# Fitting an antibody Fv to an RNA-binding S4 domain protein

How does an antibody grip a surface that is both greasy and charged? This site on an RNA-binding S4 domain protein sets hydrophobic side chains among lysines, arginines and acidic residues, so a binder must displace water while finding partners for the polar groups it buries.

Target sequence: MIKFKLEGEFIPLIQLLKATALVQSGGEAQTVVEDGLVKYNGTVDYRKRLKVRVGDVIDFMGQKITVI

Starting Fv: VH: QVQLVQSGAEVKKPGSSVKVSCKASGGKLRNHLISWVRQAPGQGLEYLGEVLVAYNYDNYNKKFKGRVTITADKSTSTAYMELSSLRSEDTAVYYCARDSDKDPDSFVGFDYWGQGTMVTVSS VL: DVVMTQSPLSLPVTLGQPASISCRSSQSFLDRNGDTYLNWFQQRPGQSPRRLIYKVSDRDSGVPDRFSGSGSGTDFTLKISRVEAEDVGVYYCMQSFGQDDTFGQGTKLEIK

A model of the two together, with the target as the first chain:
């Protein structure tokens, strides 16, 4: 469980994956999202520009990020 | 209404760099995706990259990786695009554009465009 | 990367007649979350581009209802039901789903 402190209203999903070091690049982040390896609040989500907000939970291959 | 006002036309020599500014008036850049697009004379539109000011998020078109740097200044509501190692084929009008934030869950595309900045690269 | 291909590239139209512009993508835009990020832009001579349609079929504010978008998968269409003189310009489709946004080559609409 990773807790990510959000400093604005939202963060794009691609940037969240990079900022938490679950991927090493924007290209890798986009690939894993396009491959369906990321769940947004329990549901697989394919959007590279998804806006992630406080209270959201991202699950990448079993690793959960809780946005606070 | 939001307006995107860009810096003026530039004439540059091959091998130099250009930095184009894009200032938002009547609104904020903070939560808006700012994209850069260019158009060579008589040609179509070509995406360069984007920035989300609040998070230092950026993405660059792979074609331009290494030559394009897109930044933003939250305090002045201004985004910047710098293109280095200029070549004659970089002669184009450079546009900034903003997503109007019509979709609460995602950025869908951009509908506000700056007036364009002509960059001419000639020896 | 996603290649967007428009046809026709040149479209002469008589005033008052319909016009149709096709945009095809090299990859299917599987909409697993209910949305397909396909946009249409108009660029009048000497002006910046203007978005007409987003998400395949949604008109922007101030866009006349004679403009409509449709399509799914790899095939998308912009239609103008009755062409007016102010519609002269170049029309671009654009996808926003992949990593890099990509545009079609443009369709130049002219009054004949």
């Amino acid at each position: 469980m990773i807790k990510f402190k959000l400093e604005g209203e939202f963060i794009p999903l691609i940037q969240l994956l990079k900022a938490t070091a679950l991927v090493q690049s924007g290209g890798e982040a986009q690939t894993v999202v396009e491959d369906g390896l990321v769940k947004y609040n329990g549901t697989v989500d394919y959007r590279k520009r998804l806006k992630v907000r406080v209270g959201d939970v991202i699950d990448f291959m079993g690793q959960k990020i809780t946005v606070i | 209404q939001v307006q995107l006002v860009q810096s003026g036309a530039e004439v540059k020599k091959p091998g130099s760099s250009v930095k184009v500014s894009c200032k938002a008036s009547g609104g904020k850049l903070r939560n808006h995706l700012i994209s850069w697009v260019r158009q060579a004379p008589g040609q179509g539109l070509e995406y360069l990259g984007e920035v989300l000011v609040a998070y230092n998020y950026d993405n660059y078109n792979k074609k331009f990786k290494g030559r394009v740097t897109i930044t933003a200044d939250k305090s002045t509501s201004t985004a910047y695009m710098e293109l280095s190692s200029l070549r004659s084929e970089d002669t184009a009008v450079y546009y900034c554009a903003r997503d109007s934030d019509k979709d609460p869950d995602s950025f869908v595309g951009f509908d506000y465009w700056g007036q364009g900045t002509m960059v001419t690269v000639s020896s | 990367d996603v290649v967007m291909t428009q046809s026709p590239l040149s479209l002469p139209v008589t005033l008052g007649q319909p016009a149709s512009i096709s945009c095809r993508s090299s990859q299917s835009f599987l909409d697993r979350n209910g949305d397909t990020y396909l946009n249409w832009f108009q660029q009048r001579p000497g002006q910046s581009p203007r978005r007409l349609i987003y998400k395949v079929s949604d008109r922007d504010s101030g866009v006349p209802d004679r403009f409509s978008g449709s399509g799914s998968g790899t095939d998308f269409t912009l239609k103008i039901s009755r062409v007016e003189a102010e519609d002269v310009g170049v029309y671009y489709c654009m996808q926003s789903f992949g990593q890099d946004d990509t545009f079609g080559q443009g369709t130049k609409l002219e009054i004949k």

Every structure and binding outcome here is computed, not measured. Binder residues carry H: for the heavy chain or L: for the light chain, and target residues have no prefix. Numbering runs sequentially along each chain. Each mutant is compared with the parent sequence, the best design so far, and its mutations are carried forward only if it ranks higher.

## N to Y at position L:33

Does this CDR-L1 mutation compromise binding relative to the parent sequence?

Result: No, predicted binding is about the same. L:N33 hydrogen-bonds to the backbone of Y46, whereas tyrosine rests against that residue. The two kinds of contact seem to be of similar worth.

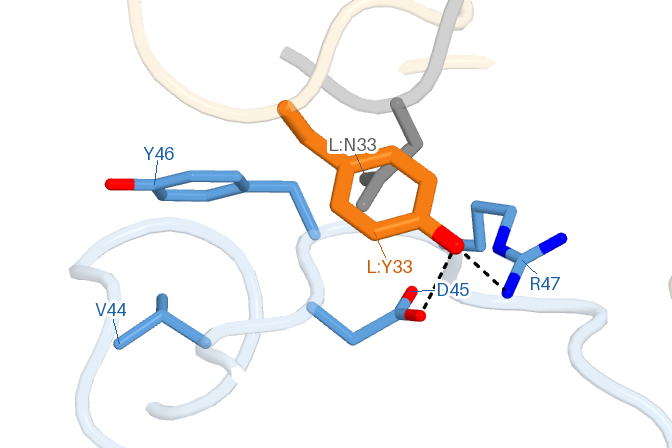
N to Y at position L:33, with the old side chain gray, the new one orange, and target residues V44, D45, Y46 and R47 blue. The close-ups each come from a single predicted structure, whose polar contacts are dashed; the text counts only contacts that most of the models share.

## L to F at position H:52

How is binding affected by phenylalanine at this CDR-H2 position?

Result: Very positively in the prediction, and this mutant becomes the parent sequence. Leucine contacts P12, while the ring also reaches F10, I11 and Q15, probably because its broad face covers this largely hydrophobic patch better. Elsewhere, H:D58 gains a salt bridge and a backbone hydrogen bond with K18, and H:N59 meets I14, although L:S96 loses its bond to R49.

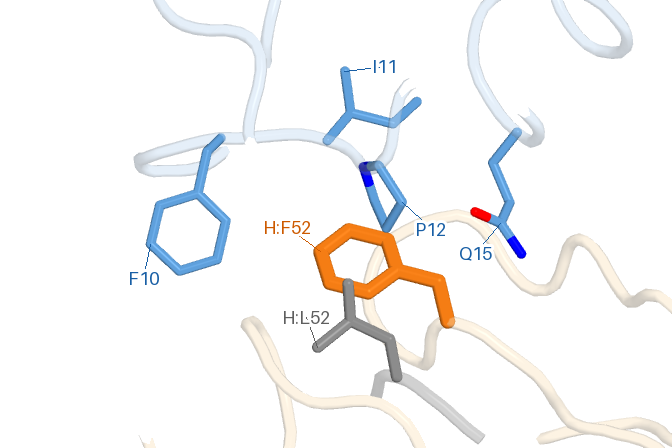
L to F at position H:52, with target residues F10, I11, P12 and Q15.

## N to H at position H:31

Is histidine here in CDR-H1 favourable or unfavourable for binding?

Result: Neither; it looks neutral in the model. Asparagine lies against E9 and F10. Histidine keeps F10, touches G8 and hydrogen-bonds to the E9 backbone, but these contacts bring no clear advantage.

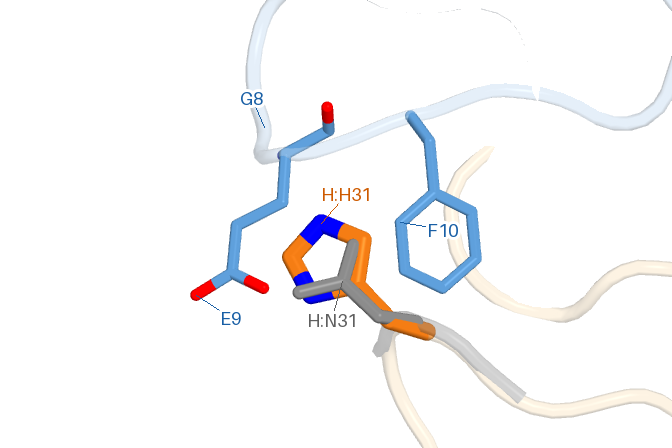
N to H at position H:31, with target residues G8, E9 and F10.

## F to T at position H:52

Does threonine in place of the CDR-H2 ring compromise binding?

Result: Yes, predicted binding weakens. Threonine keeps P12 and hydrogen-bonds to Q15, but gives up F10 and I11. The polar bond apparently cannot repay the lost hydrophobic coverage.

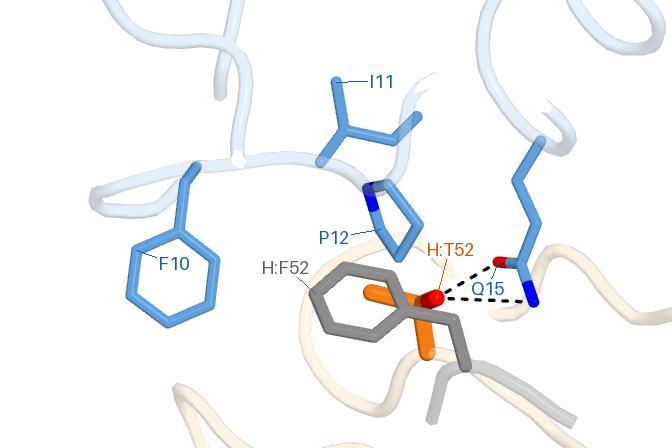
F to T at position H:52, with target residues F10, I11, P12 and Q15.

## A to V at position H:54, R to F at L:32, Y to R at L:37

How is binding affected by these CDR-H2 and CDR-L1 mutations?

Result: Negatively, the model predicts. Phenylalanine loses the hydrogen bond from L:R32 to the E34 backbone and only grazes Y46, where arginine packs. L:R37 loses the tyrosine's contact with R47, perhaps because like charges repel. H:V54 merely brushes E7 and G8, where alanine has no stable contact. The blame cannot be assigned to any single mutation.

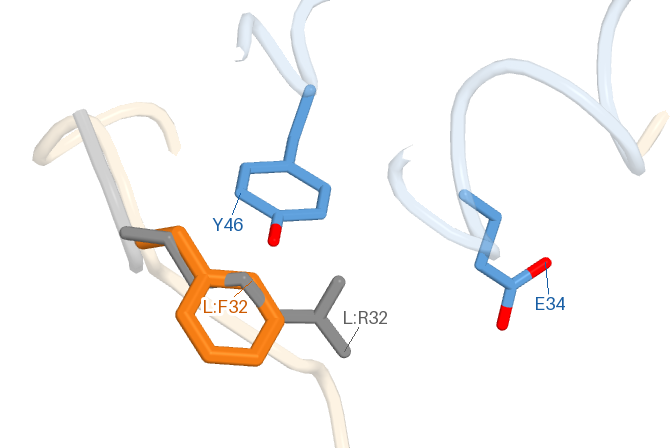
R to F at position L:32, with target residues E34 and Y46.

## L to R at position H:33, F to Y at H:52, Y to F at H:55

Is this CDR-H1 and CDR-H2 combination favourable or unfavourable?

Result: Strongly unfavourable for predicted binding. In the parent sequence, H:L33 sits at the edge of P12, Q15 and R49, H:F52 covers the patch around P12, and H:Y55 contacts F4, L6 and I11 while hydrogen-bonding to the E7 backbone. The mutant cannot be placed reliably on the target, so there are no new contacts to explain the drop.

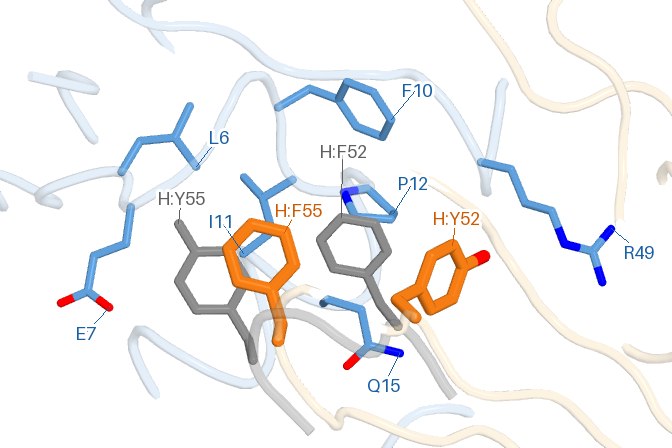
Y to F at position H:55 and F to Y at H:52, with target residues including L6, E7, F10, I11 and P12.

## N to R at position L:33

Does arginine here in CDR-L1 compromise binding?

Result: No, it is predicted to roughly match the parent sequence. Asparagine now touches D45 and R47 besides bonding to the Y46 backbone. Arginine instead leans on Y46, as tyrosine does, which suggests that this position has some freedom.

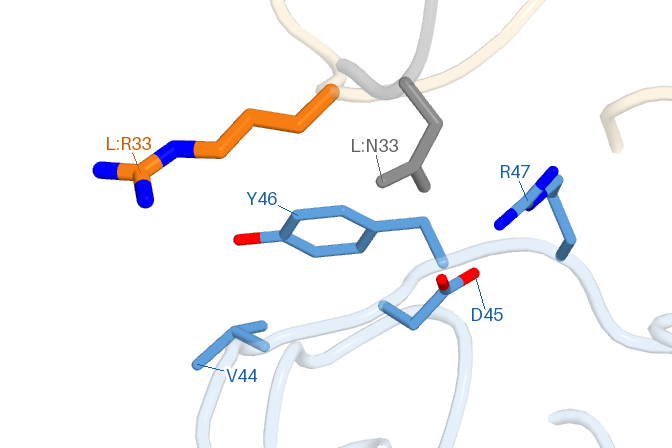
N to R at position L:33, with target residues V44, D45, Y46 and R47.

## E to Q at position H:50

How is binding affected by removing this CDR-H2 charge?

Result: Negatively, by prediction. Glutamate forms a salt bridge with R49, which glutamine hardly contacts. H:D58 also lets go of K18 and H:Y57 of A19, though L:S96 regains its bond to R49. Since the two side chains are similar in size, charge is the likely cause.

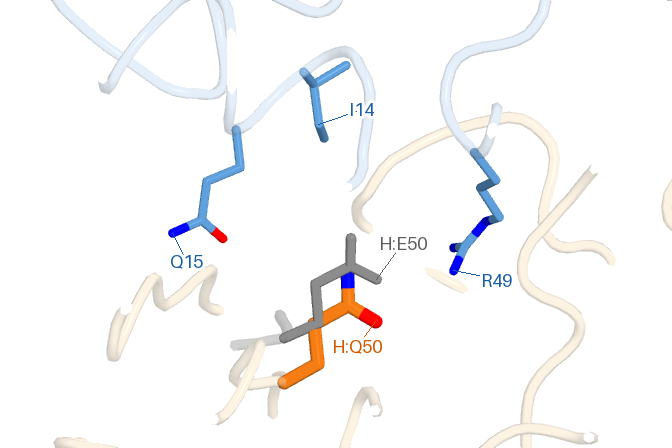
E to Q at position H:50, with target residues I14, Q15 and R49.

## E to R at position H:50, S to R at H:106, F to S at H:107

Are these CDR-H2 and CDR-H3 mutations favourable or unfavourable together?

Result: Highly unfavourable in the model. H:R50 puts a positive charge beside R49 in place of a salt bridge, and H:R106 loses serine's bond to the R49 backbone. H:S107 still touches R49, but lacks phenylalanine's backbone bond to it and its packing with F10, P12 and K51. Repulsion and lost packing may both contribute.

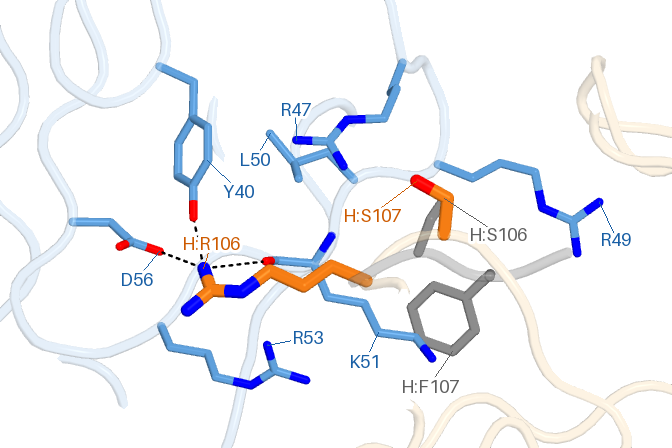
S to R at position H:106 and F to S at H:107, with target residues including R47, R49, L50 and K51.

## F to M at position H:52, D to T at H:103, N to D at L:33

Do these mutations across three loops compromise binding?

Result: Yes, predicted binding falls sharply. The binder shifts on the target, and methionine retains only P12 from the ring's patch. L:D33 loses asparagine's hold on D45, Y46 and R47, while H:T103 in CDR-H3 preserves the backbone bond to K51. The separate costs remain unknown.

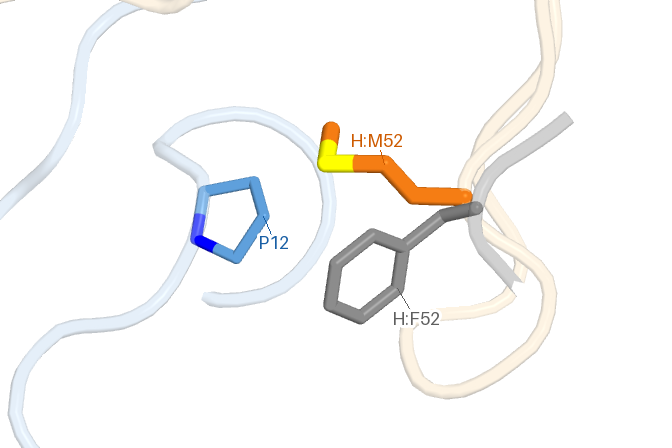
F to M at position H:52, with target residue P12 and the old binder laid onto the new pose.

## F to W at position H:107, N to F at L:33, D to W at L:101

How is binding affected by these bulky aromatics?

Result: Very negatively, according to the model. In CDR-L3, L:W101 rests on R49 but forfeits aspartate's salt bridges with K48 and R49. H:W107 keeps phenylalanine's packing partners without the backbone bond to R49, and L:F33 finds no lasting contact. H:F52 also loses I11 and Q15, so the added bulk may disturb the wider fit.

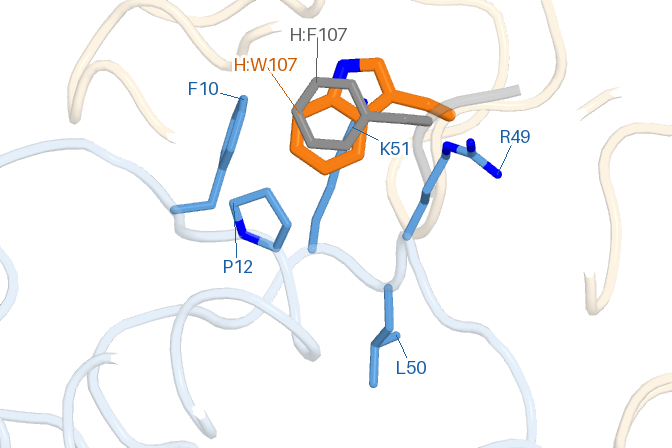
F to W at position H:107, with target residues F10, P12, R49, L50 and K51.

## Y to Q at position H:57

Is glutamine here in CDR-H2 favourable or unfavourable?

Result: Favourable for predicted binding, and this mutant becomes the parent sequence. Both side chains lie against Q15 and A19, so local contacts do not explain the gain. A smaller residue may let the interface settle differently: H:E50 now hydrogen-bonds to Q15, L:D100 bonds to Q30, and H:F107 reaches I11. Meanwhile H:N31 loses E9 and F10, and H:F52 loses F10.

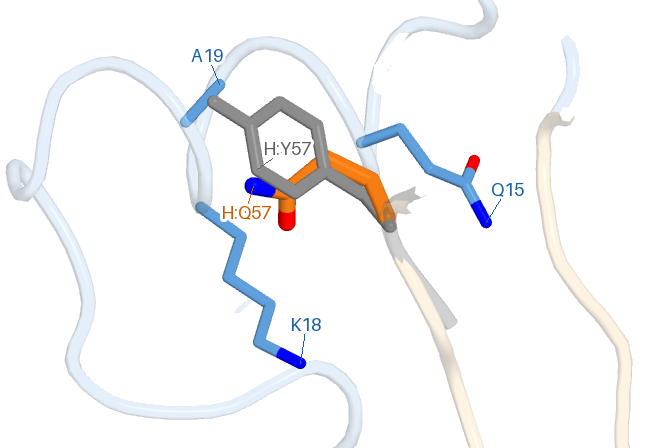
Y to Q at position H:57, with target residues Q15, K18 and A19.

## D to I at position H:105, D to S at L:31, D to A at L:101

Does replacing these aspartates compromise binding?

Result: Yes, severely in the prediction. H:I105 keeps the backbone bond with K51, and neither residue at L:31 steadily touches the target. L:A101 loses the salt bridges to K48 and R49, which is the likeliest cause, although it is not tested alone.

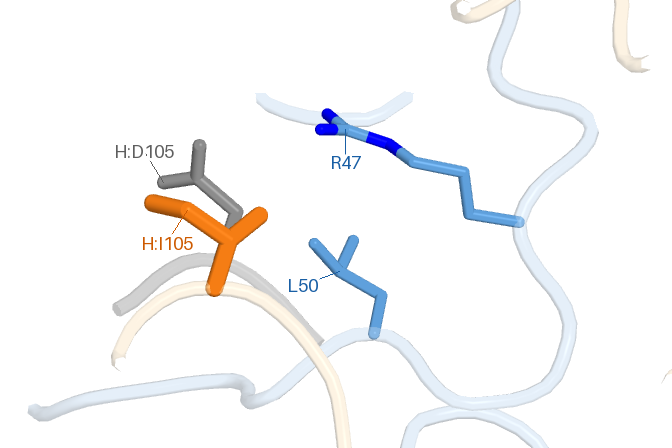
D to I at position H:105, with target residues R47 and L50.

## D to T at position L:100

How is binding affected by threonine here in CDR-L3?

Result: Negatively, as modelled. Aspartate hydrogen-bonds to Q30, whereas threonine only skims Q30 and K48. New bonds from L:R32 to the E34 backbone and from L:S96 to R49 apparently do not compensate.

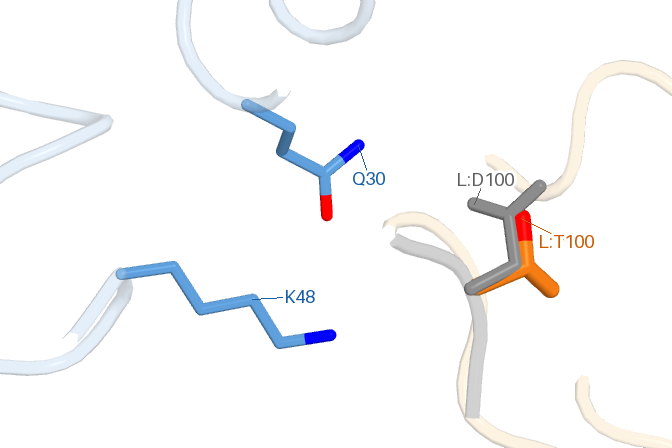
D to T at position L:100, with target residues Q30 and K48.

## Q to V at position H:57, D to Y at H:105, S to Y at H:106

Is this CDR-H2 and CDR-H3 combination favourable or unfavourable?

Result: Favourable in the prediction, and all three mutations enter the parent sequence. H:Y106 lies against R47 and R49, which serine only brushes, and aromatic rings generally pair well with arginine's flat charged group. H:V57 keeps Q15 and trades A19 for K18, while H:Y105 preserves the backbone bond with K51. L:N33 also gains a bond to the V44 backbone. The credit belongs to the set as a whole.

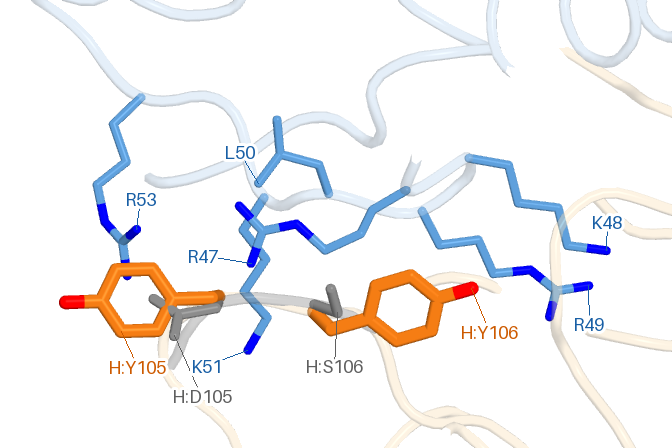
D to Y at position H:105 and S to Y at H:106, with target residues including R47, R49 and K51.

## E to L at position H:50

Does a hydrophobic residue at this CDR-H2 position compromise binding?

Result: Yes, binding is expected to weaken. Leucine can form neither glutamate's salt bridge with R49 nor its hydrogen bond to Q15, and scarcely meets either residue. As with glutamine, the loss points to a need for negative charge.

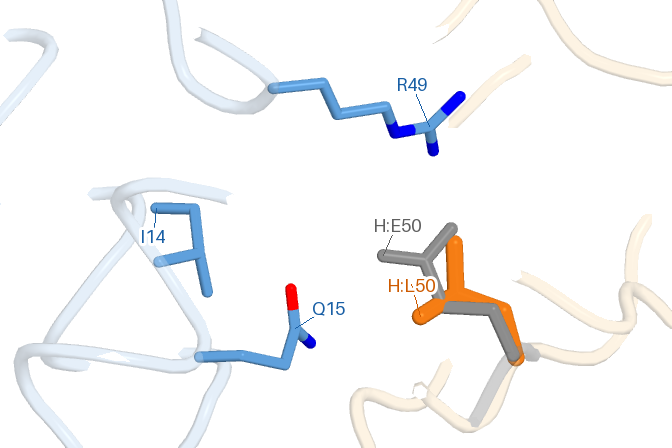
E to L at position H:50, with target residues I14, Q15 and R49.

## Which design ranks highest?

The best design combines L to F at position H:52, Y to V at H:57, D to Y at H:105 and S to Y at H:106. Its predicted binding is far better than that of the starting Fv, and its interface is modelled with confidence.

Final sequence: VH: QVQLVQSGAEVKKPGSSVKVSCKASGGKLRNHLISWVRQAPGQGLEYLGEVFVAYNVDNYNKKFKGRVTITADKSTSTAYMELSSLRSEDTAVYYCARDSDKDPYYFVGFDYWGQGTMVTVSS VL: DVVMTQSPLSLPVTLGQPASISCRSSQSFLDRNGDTYLNWFQQRPGQSPRRLIYKVSDRDSGVPDRFSGSGSGTDFTLKISRVEAEDVGVYYCMQSFGQDDTFGQGTKLEIK

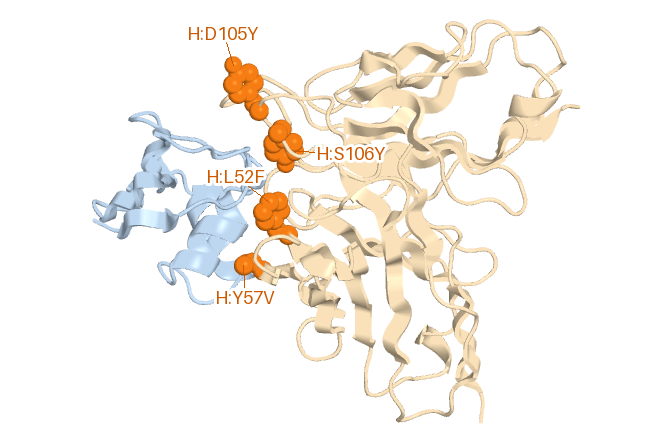
The final complex, with the target pale blue, the binder pale orange, and side chains that differ from the start as orange spheres.

## What does this target want from a binder?

The predictions favour aromatic cover over F10, I11 and P12. The clearest case is phenylalanine at H:52, which outranks leucine and threonine. H:F107 shares that patch and H:Y55 extends the cover to F4 and L6, though neither is mutated alone.

They also favour well-placed acids: H:E50 facing R49, L:D100 bonding to Q30 and, judging from combined mutations, L:D101 pairing with K48 and R49. At H:57, glutamine is preferred to tyrosine, and valine does well alongside tyrosines at H:105 and H:106. There is more latitude at H:31, which accepts histidine, and at L:33, which accepts tyrosine or arginine.

The predictions argue against shrinking H:52, removing the acids that face K48, R49 and Q30, and probably against placing positive charge beside the target's arginines.